# Side-chain changes in a nanobody against a cathepsin propeptide inhibitor domain-containing protein

The target is a cathepsin propeptide inhibitor domain-containing protein from Dryophthorinae.

Target sequence: MSNLLSVDEEWANFKTKFNKSYESEEESQKRYEIFKENYHKVLEHNKKYEAGEVTSSLAINQFSDQSSDEFSSQACGLKCGLKATGLKSTAPQ

Starting nanobody, numbered sequentially along the chain: QVQLVESGGGVVQPGRSLRLSCAASGSTSGIDLMGWYRQAPGKQRELVASIEVESGGTNYADSVKGRFTISRDNSKNTMYLQMNSLKPEDTAVYYCYAEVYLGDIGPFAEVKDYWGQGTQVTVSS

Structure prediction before any mutation:
């Protein structure tokens, strides 16, 4: 069960770390919803990692406010990412 | 493959100090973050402090700010946690932690993390 305050804190940290500035409140809300969806995928994947079902974990990067379709269309390869500072304070226990 | 070995834990009286060490060995060139977590009996594991390898940027839990200091010796791949003014509430198993950044997969960073086996710190009056 995810903590909504934790998601909002992660969103604020993401915007600060990656210097995100959106043109409108409508765009900001759209990006927040995409970020939240991606963050939930990170949490779900990392449960599998801790259970030994996969060999690596995931974290938020500078593209986490983008959908898979948007990422593919931006012509940015695997070498473009920057990792968010990977703190495990909210990691599964 | 990274191996982490903690040392420096023990039993101390309140108000005293301990210094924890964590030596990293193996394929350490990919480590971009190291840190300390702790877990008290019946409690969830919590972040104590972290340090970014390249920038040296640090982060601390509110409960330890001003008392604990994280540092790293790049030449030895060793991280330290200086724990001053220890309280009974600091009693826990302390785990060394490292993250290796493997690259990106779309909107996700791929990461592999490594944990030490832990060292017991007991603060007892």
């Amino acid at each position: 069960m995810s903590n909504l305050l934790s998601v909002d804190e992660e969103w604020a940290n993401f915007k600060t770390k990656f210097n995100k500035s959106y043109e409108s409140e409508e765009e900001s809300q759209k990006r927040y919803e995409i970020f939240k969806e991606n963050y939930h995928k990170v949490l779900e994947h990392n449960k599998k990692y801790e259970a030994g079902e996969v060999t690596s974990s995931l974290a938020i990067n500078q593209f986490s406010d983008q959908s898979s379709d948007e990422f593919s269309s931006q012509a940015c390869g695997l070498k473009c990412g920057l990792k968010a500072t990977g703190l495990k304070s909210t990691a599964p226990q | 493959q990274v191996q982490l070995v903690e040392s420096g834990g023990g039993v101390v009286q309140p108000g005293r100090s301990l210094r924890l060490s964590c030596a990293a060995s193996g394929s350490t060139s990919g480590i971009d973050l190291m840190g300390w977590y702790r877990q008290a009996p019946g409690k969830q594991r919590e972040l104590v402090a972290s340090i970014e390898v390249e920038s040296g940027g640090t982060n601390y839990a509110d409960s330890v700010k001003g008392r604990f200091t994280i540092s790293r010796d790049n030449s030895k791949n060793t991280m330290y946690l200086q724990m001053n003014s220890l309280k009974p509430e600091d009693t826990a198993v302390y785990y060394c932690y490292a993250e290796v950044y493997l690259g990106d997969i779309g909107p996700f960073a791929e990461v592999k993390d490594y944990w030490g086996q832990g060292t017991q710190v007991t603060v007892s009056s």

All structures here are computed, so every effect on binding is a prediction rather than a measurement.

## Trial 1: Glu99 to Ser

Changing the binder's Glu99 to Ser is predicted to make binding neither stronger nor weaker. This CDR3 glutamate only grazes target Lys88, and serine makes no steady contact, so little appears to be lost. The starting design remains the incumbent.

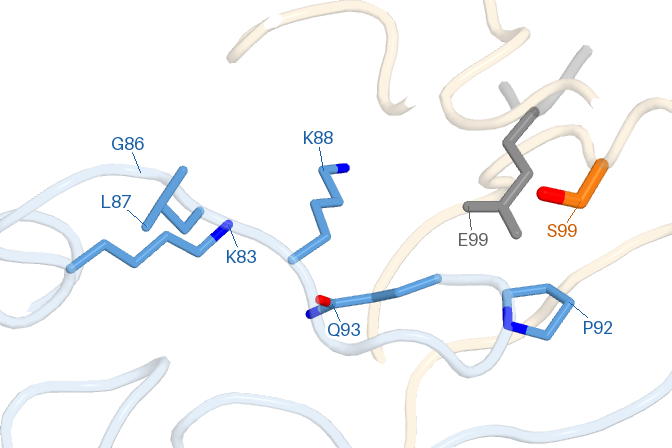
Glu99 to Ser near target Lys83 and Lys88, with the old side chain gray, the new one orange and target residues blue. Dashes in these pictures mark polar contacts in a single prediction; the text goes by what most predictions agree on, which may be fewer bonds.

## Trial 2: Val111 to Tyr

Given Tyr in place of Val111 in CDR3, the binder is predicted to bind better. Both residues hydrogen-bond through their backbone to Ser57 on a target strand. Tyrosine also packs against target Ala59 and Lys83, and the pose shifts. The broad ring plausibly covers surface that valine cannot reach. This design becomes the incumbent.

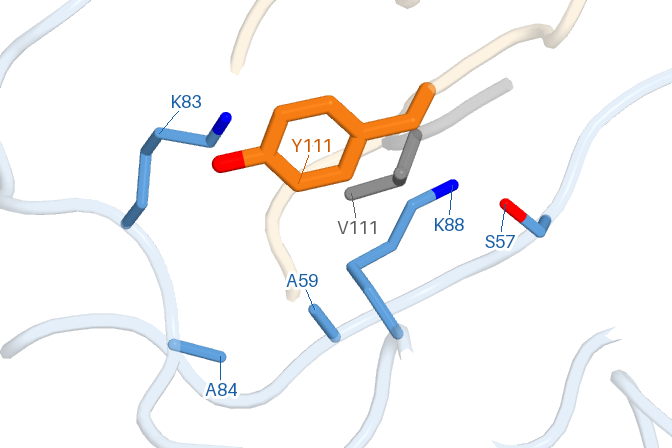
Val111 to Tyr, with target Ser57, Ala59 and Lys83.

## Trial 3: Gly106 to Asp

With Gly106 changed to Asp in CDR3, predicted binding matches the incumbent's. Aspartate rests against target Phe71 but gives up glycine's backbone hydrogen bond to target Asn61. Binder Asp104 also loses its bond to Asn61, binder Pro107 moves from target Asn38 to Phe63, and binder Asp113 lies near the like-charged target Glu50. Gains and losses may cancel, and Gly106 stays.

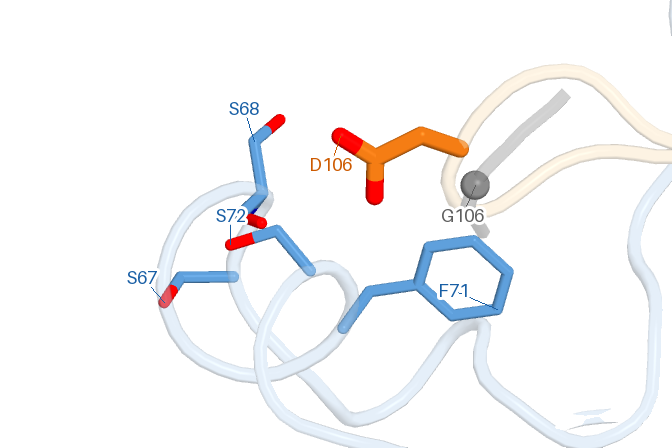
Gly106 to Asp, with target Ser67, Ser68, Phe71 and Ser72.

## Trial 4: Pro107 to Ser

The computed outlook for Pro107 to Ser in CDR3 is neutral. Proline's packing against target Asn38 gives way to hydrogen bonds from serine to the backbone of target Phe63 and Gln66, while the backbone bond to target Ser64 persists. A small polar residue seems to suit this target loop equally well. The incumbent is unchanged.

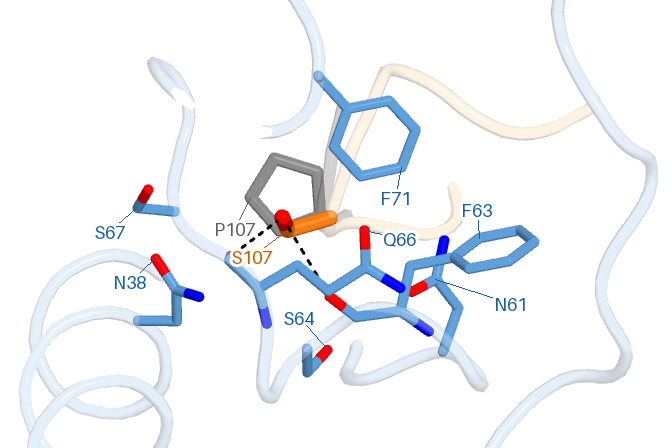
Pro107 to Ser, with target Asn38, Phe63, Ser64 and Gln66.

## Trial 5: Ile105 to Leu

Changing Ile105 to Leu in CDR3 has no clear effect on predicted binding. Isoleucine has no steady target contact and leucine merely brushes target Leu58, probably too lightly to matter. Ile105 is retained.

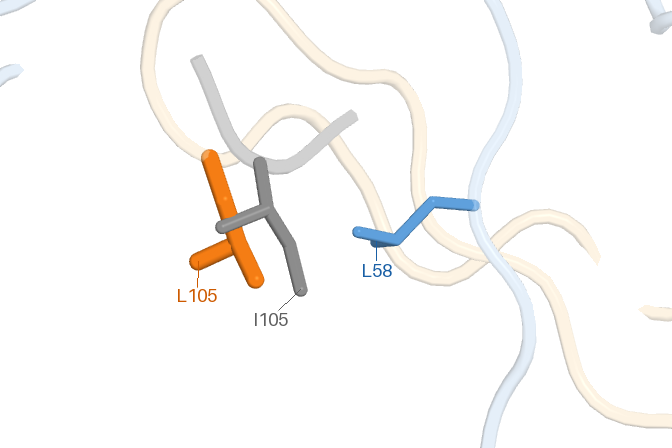
Ile105 to Leu, with target Leu58.

## Trial 6: Asp32 to His

If Asp32 in CDR1 becomes His, the binder is expected to bind no differently. Neither residue touches the target consistently, which may be why removing the negative charge matters so little. The incumbent stands.

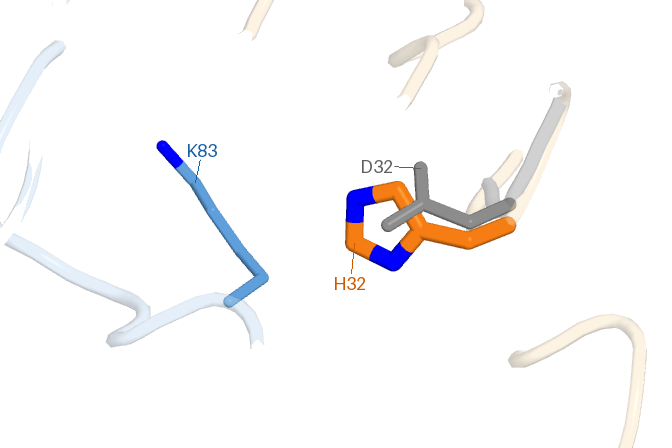
Asp32 to His, with target Lys83.

## Trial 7: Phe108 to Tyr

The design carrying Phe108 to Tyr in CDR3 is predicted to bind about as strongly as the incumbent. Both rings pack against the target's helical Asn38, Lys41 and Val42 and its strand residue Leu58, and both residues keep a backbone hydrogen bond to target Asn61. The pose shifts and the hydroxyl adds a bond to Asn38, perhaps only repaying the cost of shedding water. Phe108 stays.

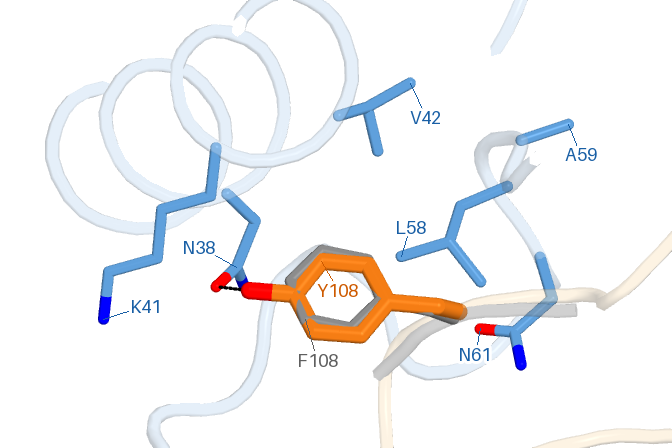
Phe108 to Tyr, with target Asn38, Lys41, Val42 and Leu58.

## Trial 8: Glu99 to Lys

For Glu99 to Lys, the modelled binding outlook is positive. In the incumbent, which now carries Tyr111, Glu99 forms a salt bridge with target Lys83, whereas lysine makes no steady contact. The pose shifts, and binder Lys112 loses its hydrogen bond to the backbone of target Thr55. These contacts do not explain the gain. The design with Lys99 and Tyr111 becomes the incumbent.

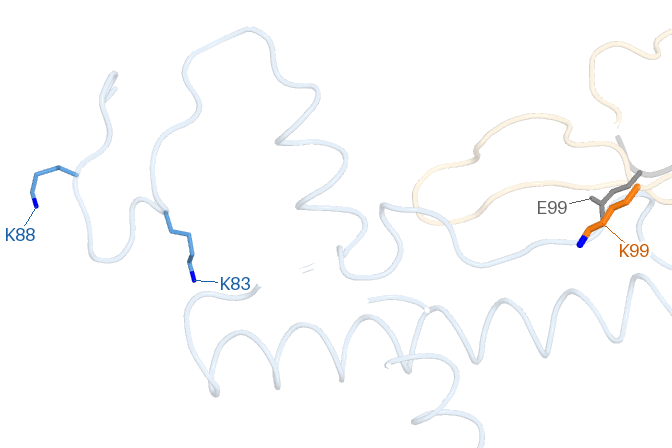
Glu99 to Lys, with target Lys83 and Lys88.

## Trial 9: Tyr111 to Arg

The predicted effect of Tyr111 to Arg is much weaker binding. The backbone bonds to target Ser57 survive, but the packing against target Ala59 disappears. A flexible, charged side chain appears to be a poor substitute for a ring over this small nonpolar residue. Tyr111 is kept.

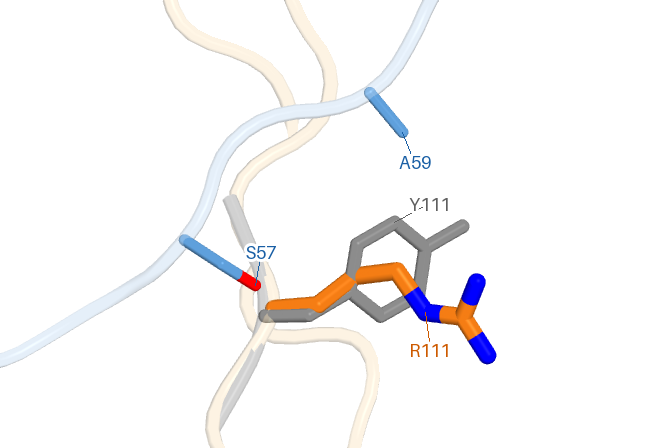
Tyr111 to Arg, with target Ser57 and Ala59.

## Trial 10: Ala109 to Ile

With Ile replacing Ala109 in CDR3, the binder is predicted to bind worse. Both residues pair their backbone with target Ala59 and pack against it, and isoleucine also reaches target Ile60 and Asn61. The added contact brings no benefit, possibly because a branched side chain crowds the closely paired backbones. Ala109 stays.

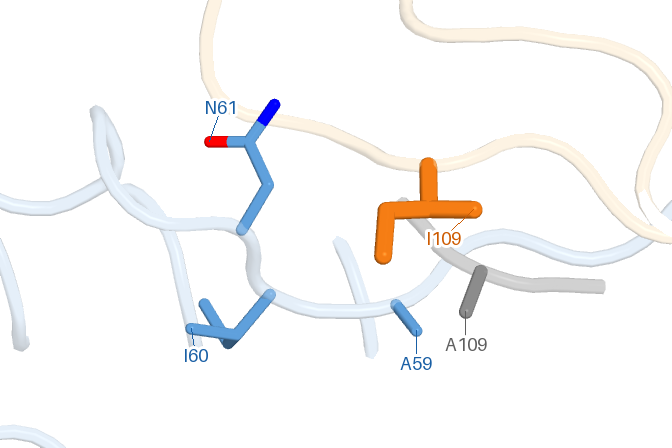
Ala109 to Ile, with target Ala59, Ile60 and Asn61.

## Trial 11: Phe108 to Ile

After Phe108 is changed to Ile, modelled binding is weaker than the incumbent's. Isoleucine still meets target Val42 and Leu58 but loses Asn38, Lys41 and the backbone bond to Asn61. Binder Pro107 gains packing against target Phe63, while binder Ala109 stops packing against Ala59. Hydrophobicity alone seems insufficient without the ring's reach, and the change is dropped.

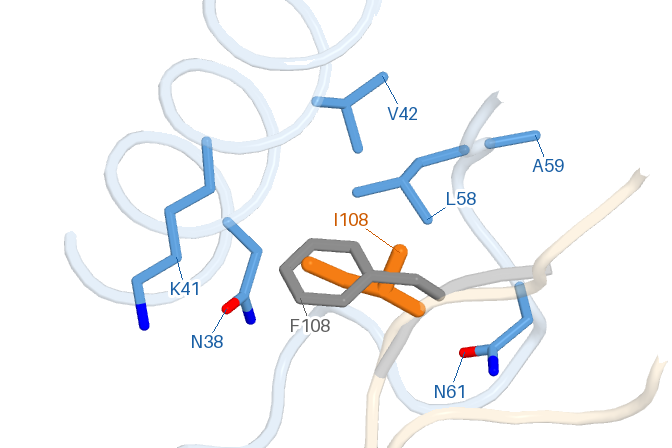
Phe108 to Ile, with target Asn38, Lys41, Val42, Leu58 and Asn61.

## Trial 12: Gly106 to Leu

The computed outlook for Gly106 to Leu is neutral. Leucine packs against target Phe63 and Phe71, and binder Pro107 again trades target Asn38 for Phe63. Binder residues 104 and 106 lose their hydrogen bonds to target Asn61, and binder Ala109 loses its packing on Ala59. As with aspartate, a side chain here seems to exchange contacts without net gain. Gly106 remains.

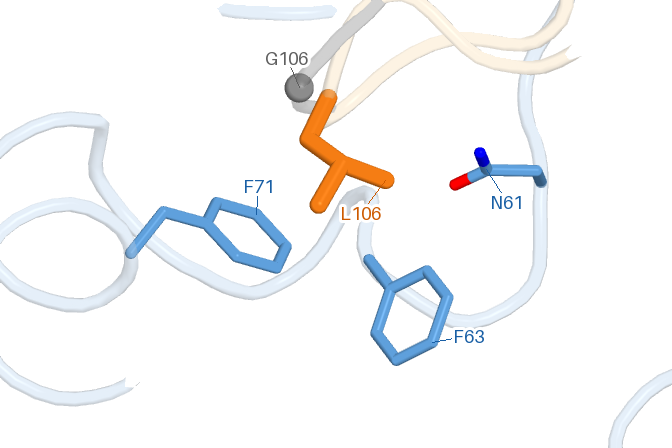
Gly106 to Leu, with target Asn61, Phe63 and Phe71.

## Trial 13: Tyr111 to Ala

Changing Tyr111 to Ala is predicted to weaken binding. Alanine preserves the backbone bonds to target Ser57 but no longer packs against target Ala59. Valine and arginine also lack that contact, which suggests that it underlies tyrosine's advantage, although it does not explain why arginine costs more than alanine. The incumbent holds.

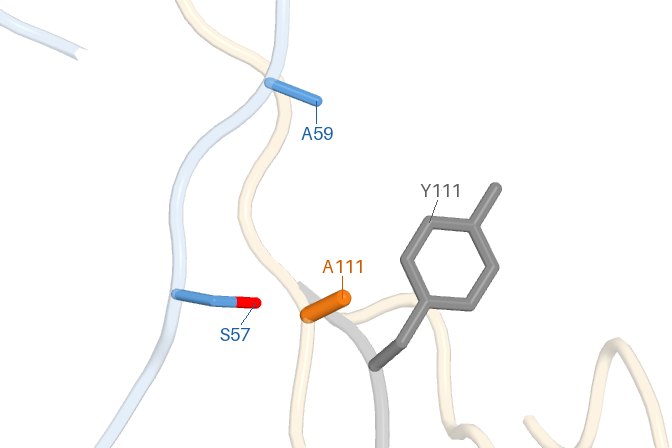
Tyr111 to Ala, with target Ser57 and Ala59.

## Trial 14: Glu110 to Asn

If Glu110 in CDR3 becomes Asn, the binder is expected to bind less well. Glutamate hydrogen-bonds to target Ser56 and packs against both Ser56 and Leu58. Asparagine retains the bond and the Leu58 contact but loses the packing on Ser56. Its shorter reach or missing charge may be responsible. Glu110 is retained.

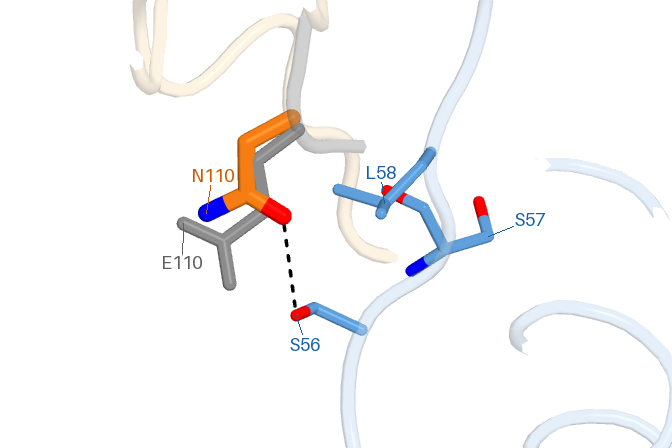
Glu110 to Asn, with target Ser56, Ser57 and Leu58.

## Trial 15: Phe108 to Pro

The design with Phe108 changed to Pro is predicted to bind far more weakly than the incumbent. Proline keeps target Leu58 and a backbone bond to Asn61 but leaves the helix residues Asn38, Lys41 and Val42. The pose shifts, and binder Asp113 loses its backbone bond to target Tyr49, while binder Ala109 no longer packs on Ala59. New contacts from binder Asp104 to target Phe63 and from binder Pro107 to Asn61 do not compensate. Losing the aromatic ring and constraining the backbone probably both contribute. Phe108 stays.

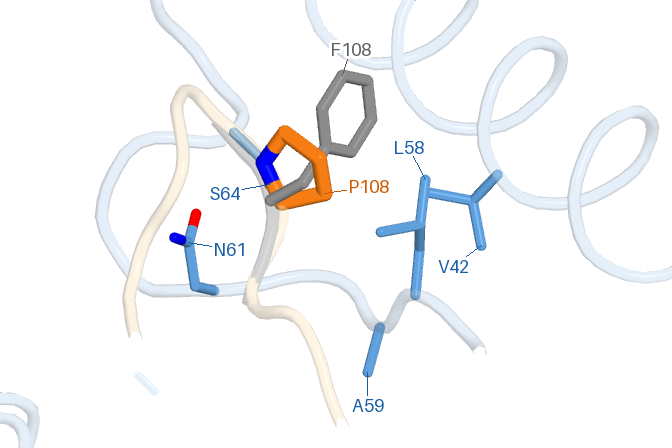
Phe108 to Pro, with the old binder laid onto the new pose and target Val42, Leu58 and Asn61 shown.

## Trial 16: Asp104 to Glu

For Asp104 to Glu in CDR3, the predicted effect is about neutral. Aspartate's hydrogen bond to target Asn61 gives way to glancing contacts with target Asn61, Gln62 and Leu78, and binder Ala109 loses its packing on Ala59. Neither lost contact appears essential. The incumbent is unchanged.

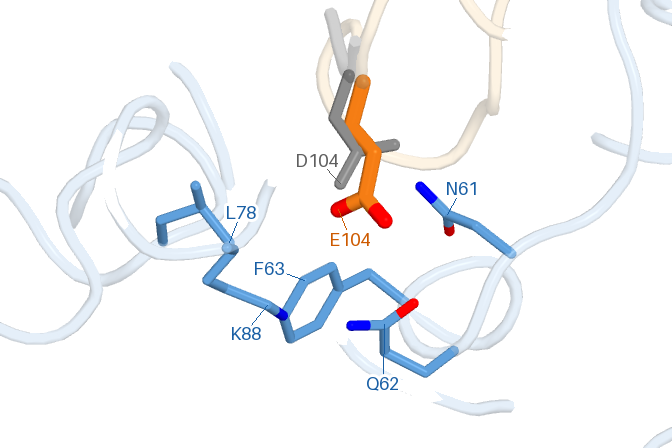
Asp104 to Glu, with the old binder laid onto the new pose and target Asn61, Gln62 and Leu78 shown.

## Final design

The best design carries Val111 to Tyr and Glu99 to Lys. It is predicted to bind far better than the starting nanobody, and its interface is modelled with confidence.

Final sequence: QVQLVESGGGVVQPGRSLRLSCAASGSTSGIDLMGWYRQAPGKQRELVASIEVESGGTNYADSVKGRFTISRDNSKNTMYLQMNSLKPEDTAVYYCYAKVYLGDIGPFAEYKDYWGQGTQVTVSS

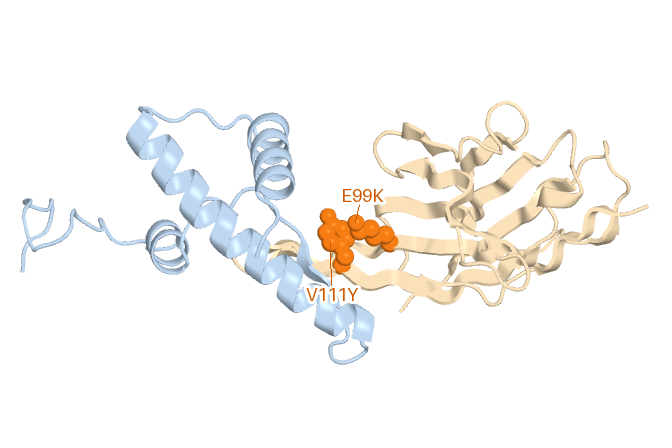
The final complex, with the target pale blue, the binder pale orange and the changed side chains as orange spheres.

## What the target wants from a binder

The predictions favor a CDR3 that pairs its backbone with the target strand, through binder residue 109 at Ala59 and residue 111 at Ser57. Binder position 108 needs an aromatic ring, Phe or Tyr, spanning target Asn38, Lys41, Val42 and Leu58. Position 109 does better with small Ala, position 110 with Glu against target Ser56, and position 111 with Tyr over target Ala59. Binder Asp113 hydrogen-bonds to and packs against target Tyr49, though no trial tests it. Lys is favored at binder position 99 for reasons the contacts leave open.

Binder positions 32 and 104 to 107 tolerate the changes tried without predicted gain. The predictions argue against Ile at 108 or 109, Asn at 110 and Ala at 111, and most strongly against Pro at 108 and Arg at 111.